# Fitting a nanobody to a YozE SAM-like domain

How does a binder hold a surface where charged, polar and nonpolar groups sit side by side? Covering nonpolar atoms is usually favorable, but a polar group that gives up its water needs a new partner. A site formed by helices and loops on a YozE SAM-like domain-containing protein from Streptomyces poses this problem for a 118-residue nanobody. All structures and outcomes here are computed, and none has been checked by experiment.

Target sequence: MNDTADFTRWLKSHTDELNRLGSFARAVANDPHWPAAATVETYREYLEGRGAAPEVIDTLRQAWNEFQHQPHSH

Starting nanobody: ELQLVESGGGLVQAGGSLTVSCAASGFIDFGDELHWSRQAPGKERELVATIFPDDFTNYADTVKGRFTISRDNAKNTLYLQMNSLKPEDTAMYYCARWNMFTDKNNYWGQGTQVTVSG

In silico complex, binder last:
Amino acid sequence: MNDTADFTRWLKSHTDELNRLGSFARAVANDPHWPAAATVETYREYLEGRGAAPEVIDTLRQAWNEFQHQPHSH
Amino acid sequence: ELQLVESGGGLVQAGGSLTVSCAASGFIDFGDELHWSRQAPGKERELVATIFPDDFTNYADTVKGRFTISRDNAKNTLYLQMNSLKPEDTAMYYCARWNMFTDKNNYWGQGTQVTVSG
């Protein structure tokens, strides 16, 4: 997945939003152990391994889907 | 059940000050992130201020230097001190709490109205 490094960058551009995505983005921005460029499955496993609630896992899936449907510079 | 209750809003003249509060009903500690947001009539809701567990804070440019976010962990209460108020600060103010380890997060309370005249 060539865009996984871009997912974290894309996610961090949402840190001013007042919804689940915004809260998740701020948590990622403040997490020094967030995995480097990875698949959504790796991010899910990371969050589940830390004990993340189902709401957070759902937010990851929704964010990934939104990122994958976003126009790129091509 | 956990609820967030904002209070302290009211009518104040421009240049005045006001503190709004947000209390959690129950015994749940505040999570990793607490914030204030606001919504003016006909406008989108916007983030105003955020405080993190390590007391790092962040503010919208429109309120920097005038507003101060703080918390009292012993009372489970979040505060927003608003100074040098302007008519543009008129809005419903909401607090929110988010913690990655619970599915009982409260993204918004009921809100408290701040009206700045003048």

Each variant is made from the best design so far, the incumbent, and compared with it. Numbering is sequential along each chain and follows no antibody scheme. Target residues are always identified as such; all others belong to the binder's framework or its three variable loops, CDR1 to CDR3.

## The binder's loops across the site

What does Met100Ile do in CDR3?

Result: It scores far below the starting design. Met100 rests against target Ala52 and makes a backbone-to-backbone hydrogen bond with target Ala53, whereas the variant has no reliable docked position. Isoleucine branches close to the backbone, which may hinder that close approach of the two chains.

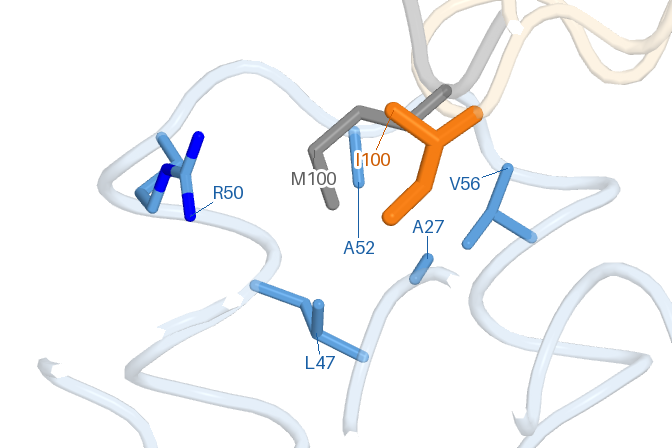
Met100Ile is shown with target Ala27, Ala52 and Val56, with the old side chain gray, the new one orange and target residues blue. In every panel, a dashed line is a polar contact in that particular model; the text counts only contacts that most of the models share.

How does His35Ala in CDR1 compare?

Result: This is a predicted loss. His35 lies against target Leu18, and with alanine the complex cannot be modelled with confidence. A methyl group probably covers too little of the leucine to replace the ring.

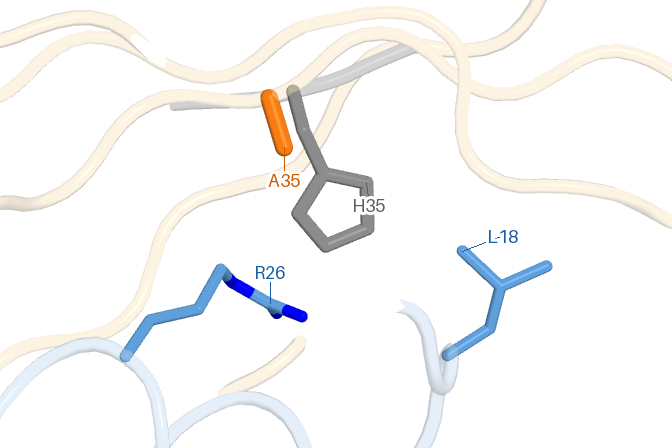
His35Ala is shown with target Leu18 and Arg26.

What follows from Phe56Asn in CDR2?

Result: The predicted gain is large, and this variant becomes the incumbent. Neither residue touches the target consistently, although Tyr107 in CDR3 picks up a contact with target Asn19. The contacts offer no clear explanation for a gain of this size.

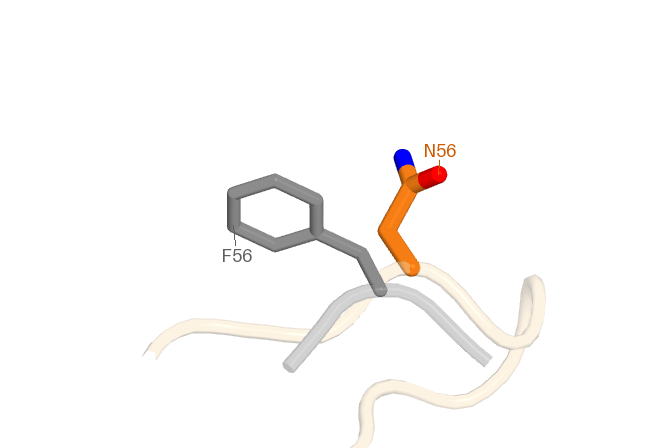
Phe56Asn is shown with no target residue near enough to draw.

## The surface around target Arg26

How does Trp98Leu in CDR3 fare?

Result: It scores far below the incumbent. Trp98 spans target Ser23, Ala27 and Val56, while leucine meets target Leu18 in a shifted pose. New contacts form, including a hydrogen bond from Glu33 to target Ser23, but Met100 loses its backbone bond and Phe101 leaves target Gly51. The broad indole ring seems to help seat the rest of CDR3.

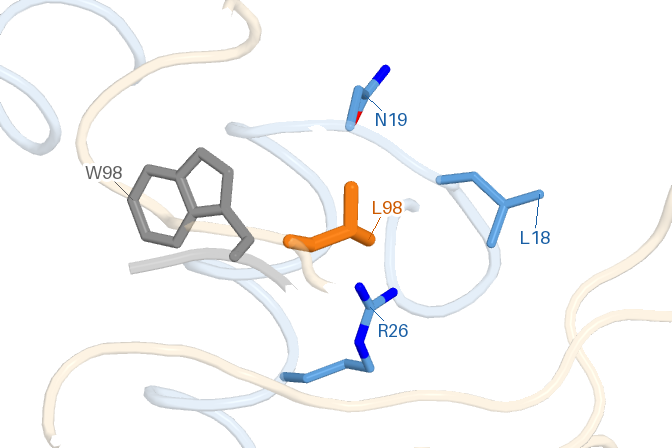
Trp98Leu is shown with target Leu18, Asn19 and Arg26, the old binder superimposed on the new pose.

What happens with Phe52Thr in CDR2?

Result: A large predicted loss follows. Phenylalanine covers target Arg26 and Asn30, whereas threonine reaches only the arginine. The binder moves, and framework residues Ser37 and Arg45 come away from target Leu18. A flat ring probably supports the long arginine side chain better than a short, branched group does.

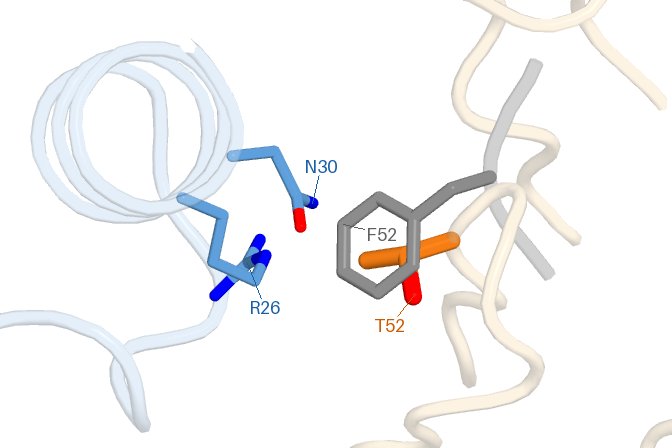
Phe52Thr is shown with target Arg26 and Asn30.

Where does Trp98Phe rank?

Result: It scores far below the incumbent. No dependable pose replaces the one in which Trp98 meets target Ser23, Ala27 and Val56. Taken with the leucine variant, this suggests that being nonpolar or aromatic is insufficient here, and that tryptophan's size and shape matter.

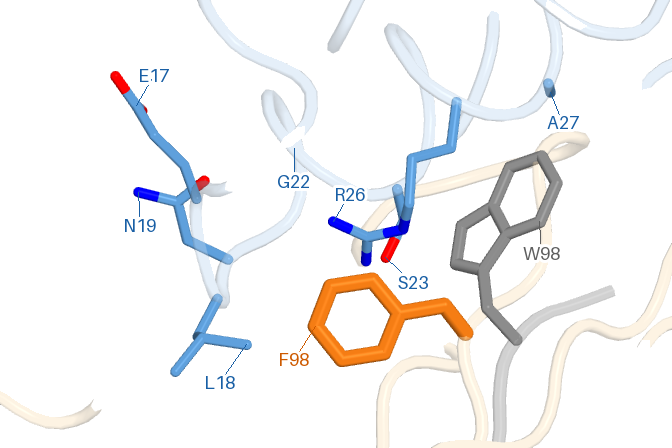
Trp98Phe is laid onto the earlier pose, with target Leu18, Ser23, Arg26 and Ala27.

What is the effect of Glu33Arg in CDR1?

Result: The predicted loss is large. Glu33 lies against target Arg26 and forms a salt bridge with it, while the variant cannot be placed confidently. Reversing the charge would bring two bulky, positive side chains together, a likely source of repulsion.

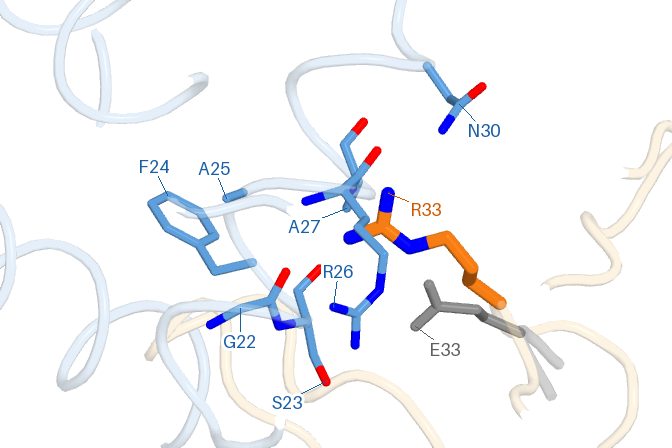
Glu33Arg is laid onto the earlier pose, with target Ser23, Arg26 and Asn30.

## CDR3 and the stretch around target Ala53

How do Trp98Ser/Met100Trp behave together?

Result: The pair scores far below the incumbent. No convincing complex remains to preserve the packing of Trp98 or the backbone bond from Met100 to target Ala53. A tryptophan two positions along apparently cannot stand in for the original, although the two substitutions' effects are not separated.

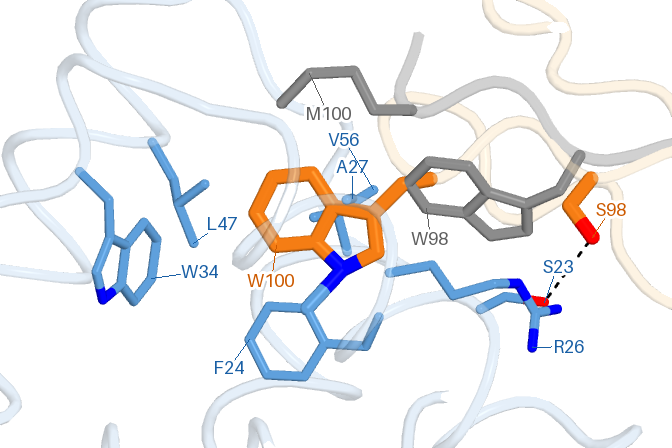
Trp98Ser/Met100Trp is shown with target Ser23, Phe24, Ala27, Trp34 and Val56.

What does Asp103Tyr do in CDR3?

Result: It brings a large predicted loss. Asp103 touches target Pro54 and hydrogen-bonds to the backbone of target Glu55, despite sitting near that residue's negative charge. Tyrosine removes the like-charge pairing but leaves the binder without a reliable pose. The small residue's fit may matter more than the repulsion.

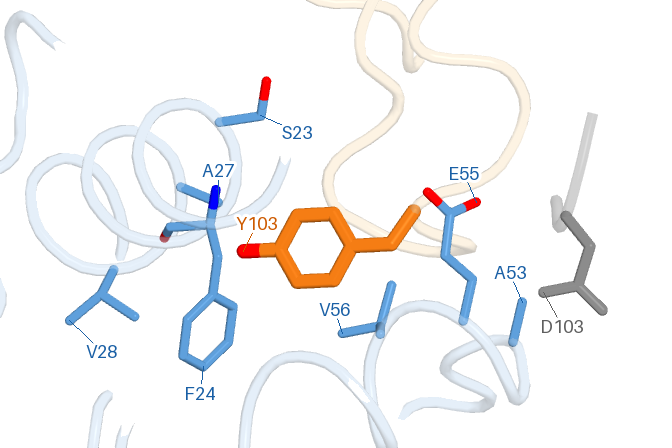
Asp103Tyr is laid onto the earlier pose, with target Ala53, Glu55 and Val56.

How does the neighboring Lys104Gly compare?

Result: It scores above the incumbent and is carried forward with Asn56. Lysine has no consistent target contact, and glycine only grazes target Arg20, Ala53, Glu55 and Val56. Elsewhere, Asn56 gains a hydrogen bond to target Asn30, Trp98 trades target Val56 for target Phe24, and Phe101 reaches target Arg50. Asp103 loses its hydrogen bond, and Glu33 keeps its salt bridge but loses its packing. Glycine's small size and flexibility may let the loop settle differently.

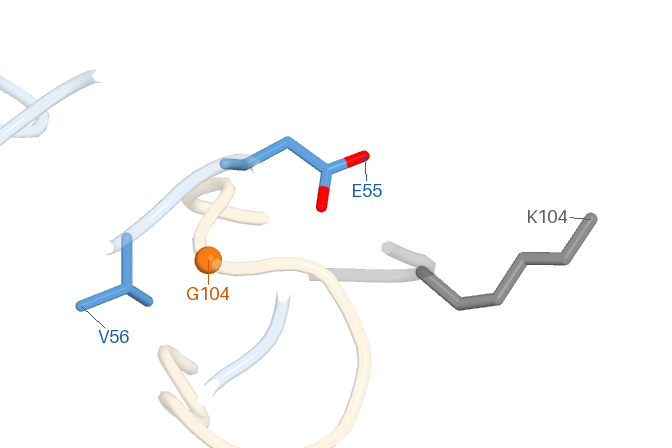
Lys104Gly is shown with target Glu55 and Val56, the old binder superimposed on the new pose.

## Target Asn30 and its surroundings

What comes of Phe52Met/Asp103Gly?

Result: This variant scores far below the incumbent. Met52 keeps the contact with target Arg26 but misses target Asn30, and position 103 only brushes the target before and after. The pose shifts, again drawing Ser37 and Arg45 off target Leu18. The resemblance to Phe52Thr suggests a cost of losing the ring, but Gly103 may contribute too.

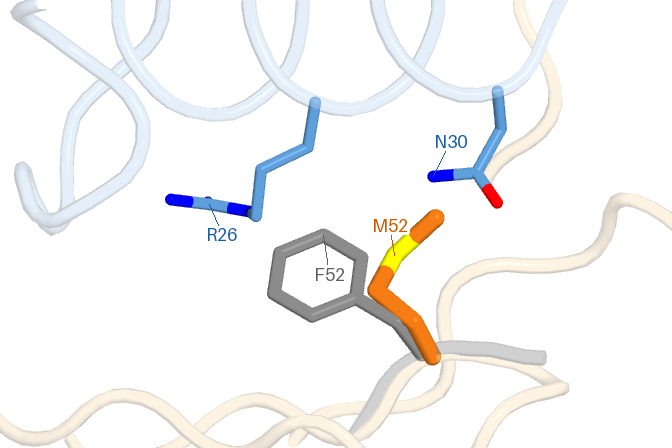
Phe52Met is shown with target Arg26 and Asn30, the old binder superimposed on the new pose.

How does Thr50Ser/Asn56Gln in CDR2 fare?

Result: It is a predicted loss. Either residue at position 50 makes only glancing contact with target Arg26. Gln56 rests against target Asn30 without the hydrogen bond that Asn56 makes, and Asp54 loses its own bond to the same residue. These losses may outweigh the new contacts of Phe52 with target Ala27 and Asn105 with target Arg20, though neither substitution is tested alone.

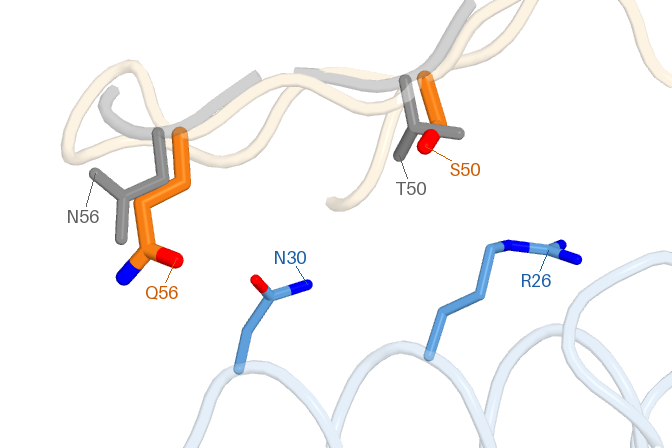
Thr50Ser/Asn56Gln is shown with target Arg26 and Asn30.

Where does His35Thr/Met100Leu rank?

Result: It scores far below the incumbent. Thr35 gives up histidine's light contacts with target Leu18 and Arg26. In the incumbent, Met100 touches target Val56 and bonds to the backbone of target Ala53; leucine instead lies against target Ser23 and Ala27. Glu33 and Phe52 gain contacts, but Trp98 loses target Phe24 and Ala27, and Asp54 loses target Asn30. Leucine may intrude on the tryptophan's space, although both positions also show losses when changed alone.

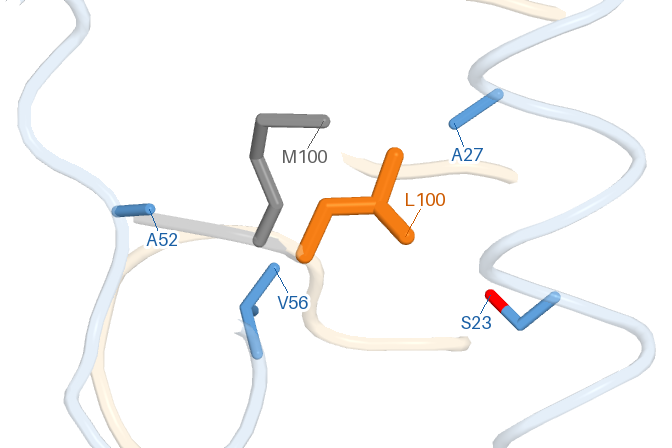
Met100Leu is shown with target Ser23, Ala27, Ala52 and Val56.

What is the effect of Asp54Tyr in CDR2?

Result: The predicted loss is large. Aspartate hydrogen-bonds to target Asn30, whereas tyrosine only skims target Arg50. The binder shifts, and Asn106 loses its bond to the backbone of target Asn19. A short polar side chain appears to suit this spot better than a bulky ring.

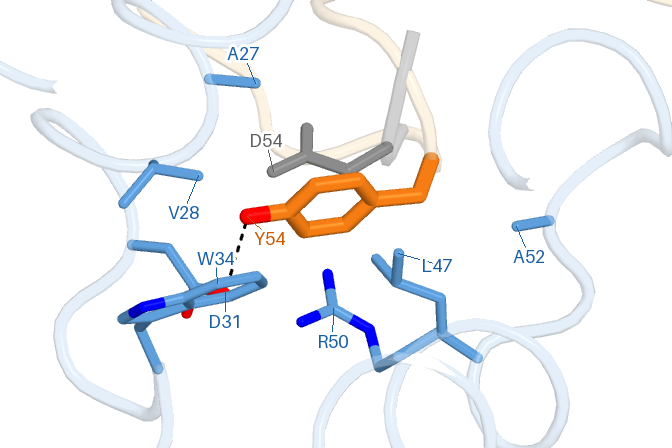
Asp54Tyr is shown with target Asp31, Trp34 and Arg50, the old binder superimposed on the new pose.

## The regions around target Arg50 and Arg20

What happens with Met100Tyr/Phe101His in CDR3?

Result: The pair scores below the incumbent. Tyr100 retains the backbone bond to target Ala53 and the contact with target Val56, and adds target Leu47 and Ala52. His101 hydrogen-bonds to the backbone of target Arg50 and Gly51, residues that phenylalanine lies against, and Trp98 regains target Val56. These plentiful contacts do not explain the loss.

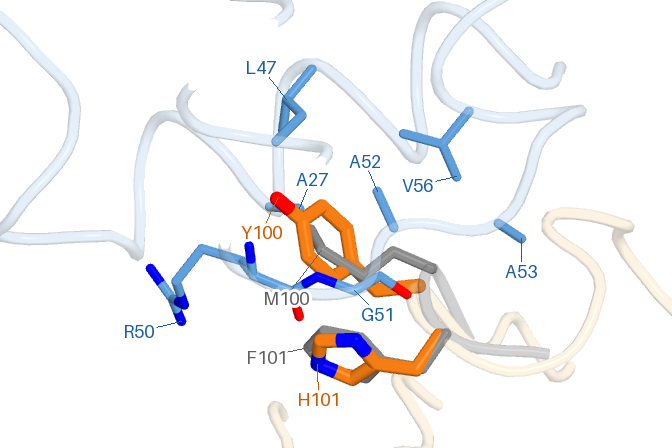
Met100Tyr/Phe101His is shown with target Leu47, Arg50, Gly51, Ala53 and Val56.

How do Glu33Gln/Asn106Ile behave together?

Result: They give a predicted gain, and both are carried forward. Gln33 replaces the salt bridge to target Arg26 with a hydrogen bond and also bonds to the backbone of target Ser23. In CDR3, Ile106 exchanges asparagine's hydrogen bonds to target Ser23 and the target Asn19 backbone for packing against target Asn19 and Arg20. Glutamine can both donate and accept hydrogen bonds, and isoleucine may suit the carbon-rich stem of arginine, but neither substitution can be credited alone.

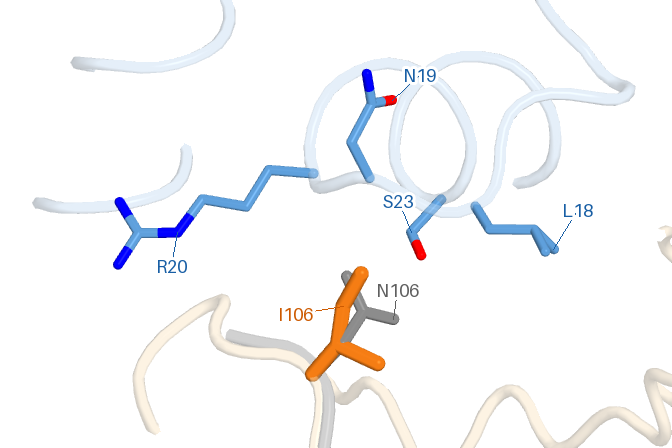
Asn106Ile is shown with target Leu18, Asn19, Arg20 and Ser23.

What does Phe101Tyr do in CDR3?

Result: It scores about level with the incumbent, which stays in place. Phenylalanine contacts target Arg50 and Gly51, while tyrosine keeps only the glycine contact. The added hydroxyl seems tolerated, with no evident benefit.

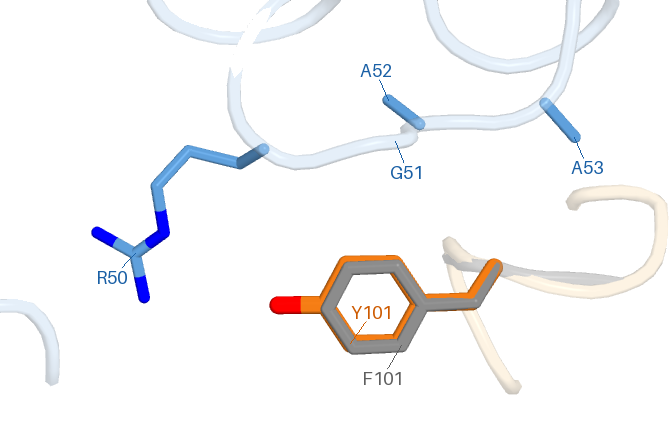
Phe101Tyr is shown with target Arg50, Gly51, Ala52 and Ala53.

## The whole interface

The best design of the series carries Glu33Gln/Phe56Asn/Lys104Gly/Asn106Ile. It scores far above the start, and its interface is predicted with confidence.

Final nanobody: ELQLVESGGGLVQAGGSLTVSCAASGFIDFGDQLHWSRQAPGKERELVATIFPDDNTNYADTVKGRFTISRDNAKNTLYLQMNSLKPEDTAMYYCARWNMFTDGNIYWGQGTQVTVSG

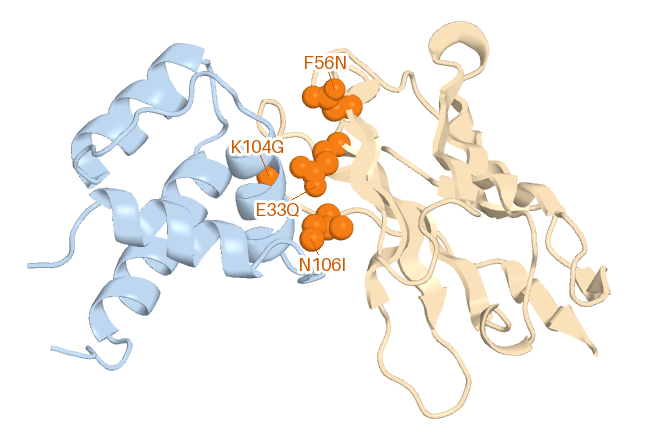
The final complex is shown with the target pale blue, the binder pale orange and side chains that differ from the start as orange spheres.

The predictions favor a binder built around two aromatic residues: Trp98 against target Ser23, Phe24 and Ala27, and Phe52 across target Arg26 and Asn30. They favor unbranched methionine at position 100, with its backbone bonded to target Ala53, followed by phenylalanine or tyrosine at 101. The framework takes part as well, with Ser37, Arg45, Leu47 and Trp108 gathered around target Leu18, and histidine is preferred nearby at 35.

Around that packing, the models favor short polar side chains at 54 and 56 as partners for target Asn30, and glycine over lysine at 104. Gln33 combined with Ile106 is preferred, so a salt bridge to target Arg26 appears dispensable, while Asn105 supplies a hydrogen bond to target Arg20.

The predictions argue against arginine at 33, smaller side chains at 98, loss of the ring at 52, isoleucine at 100 and tyrosine at 54 or 103. They also favor preserving the overall pose, since new local contacts repeatedly fail to make up for a shift that breaks established ones.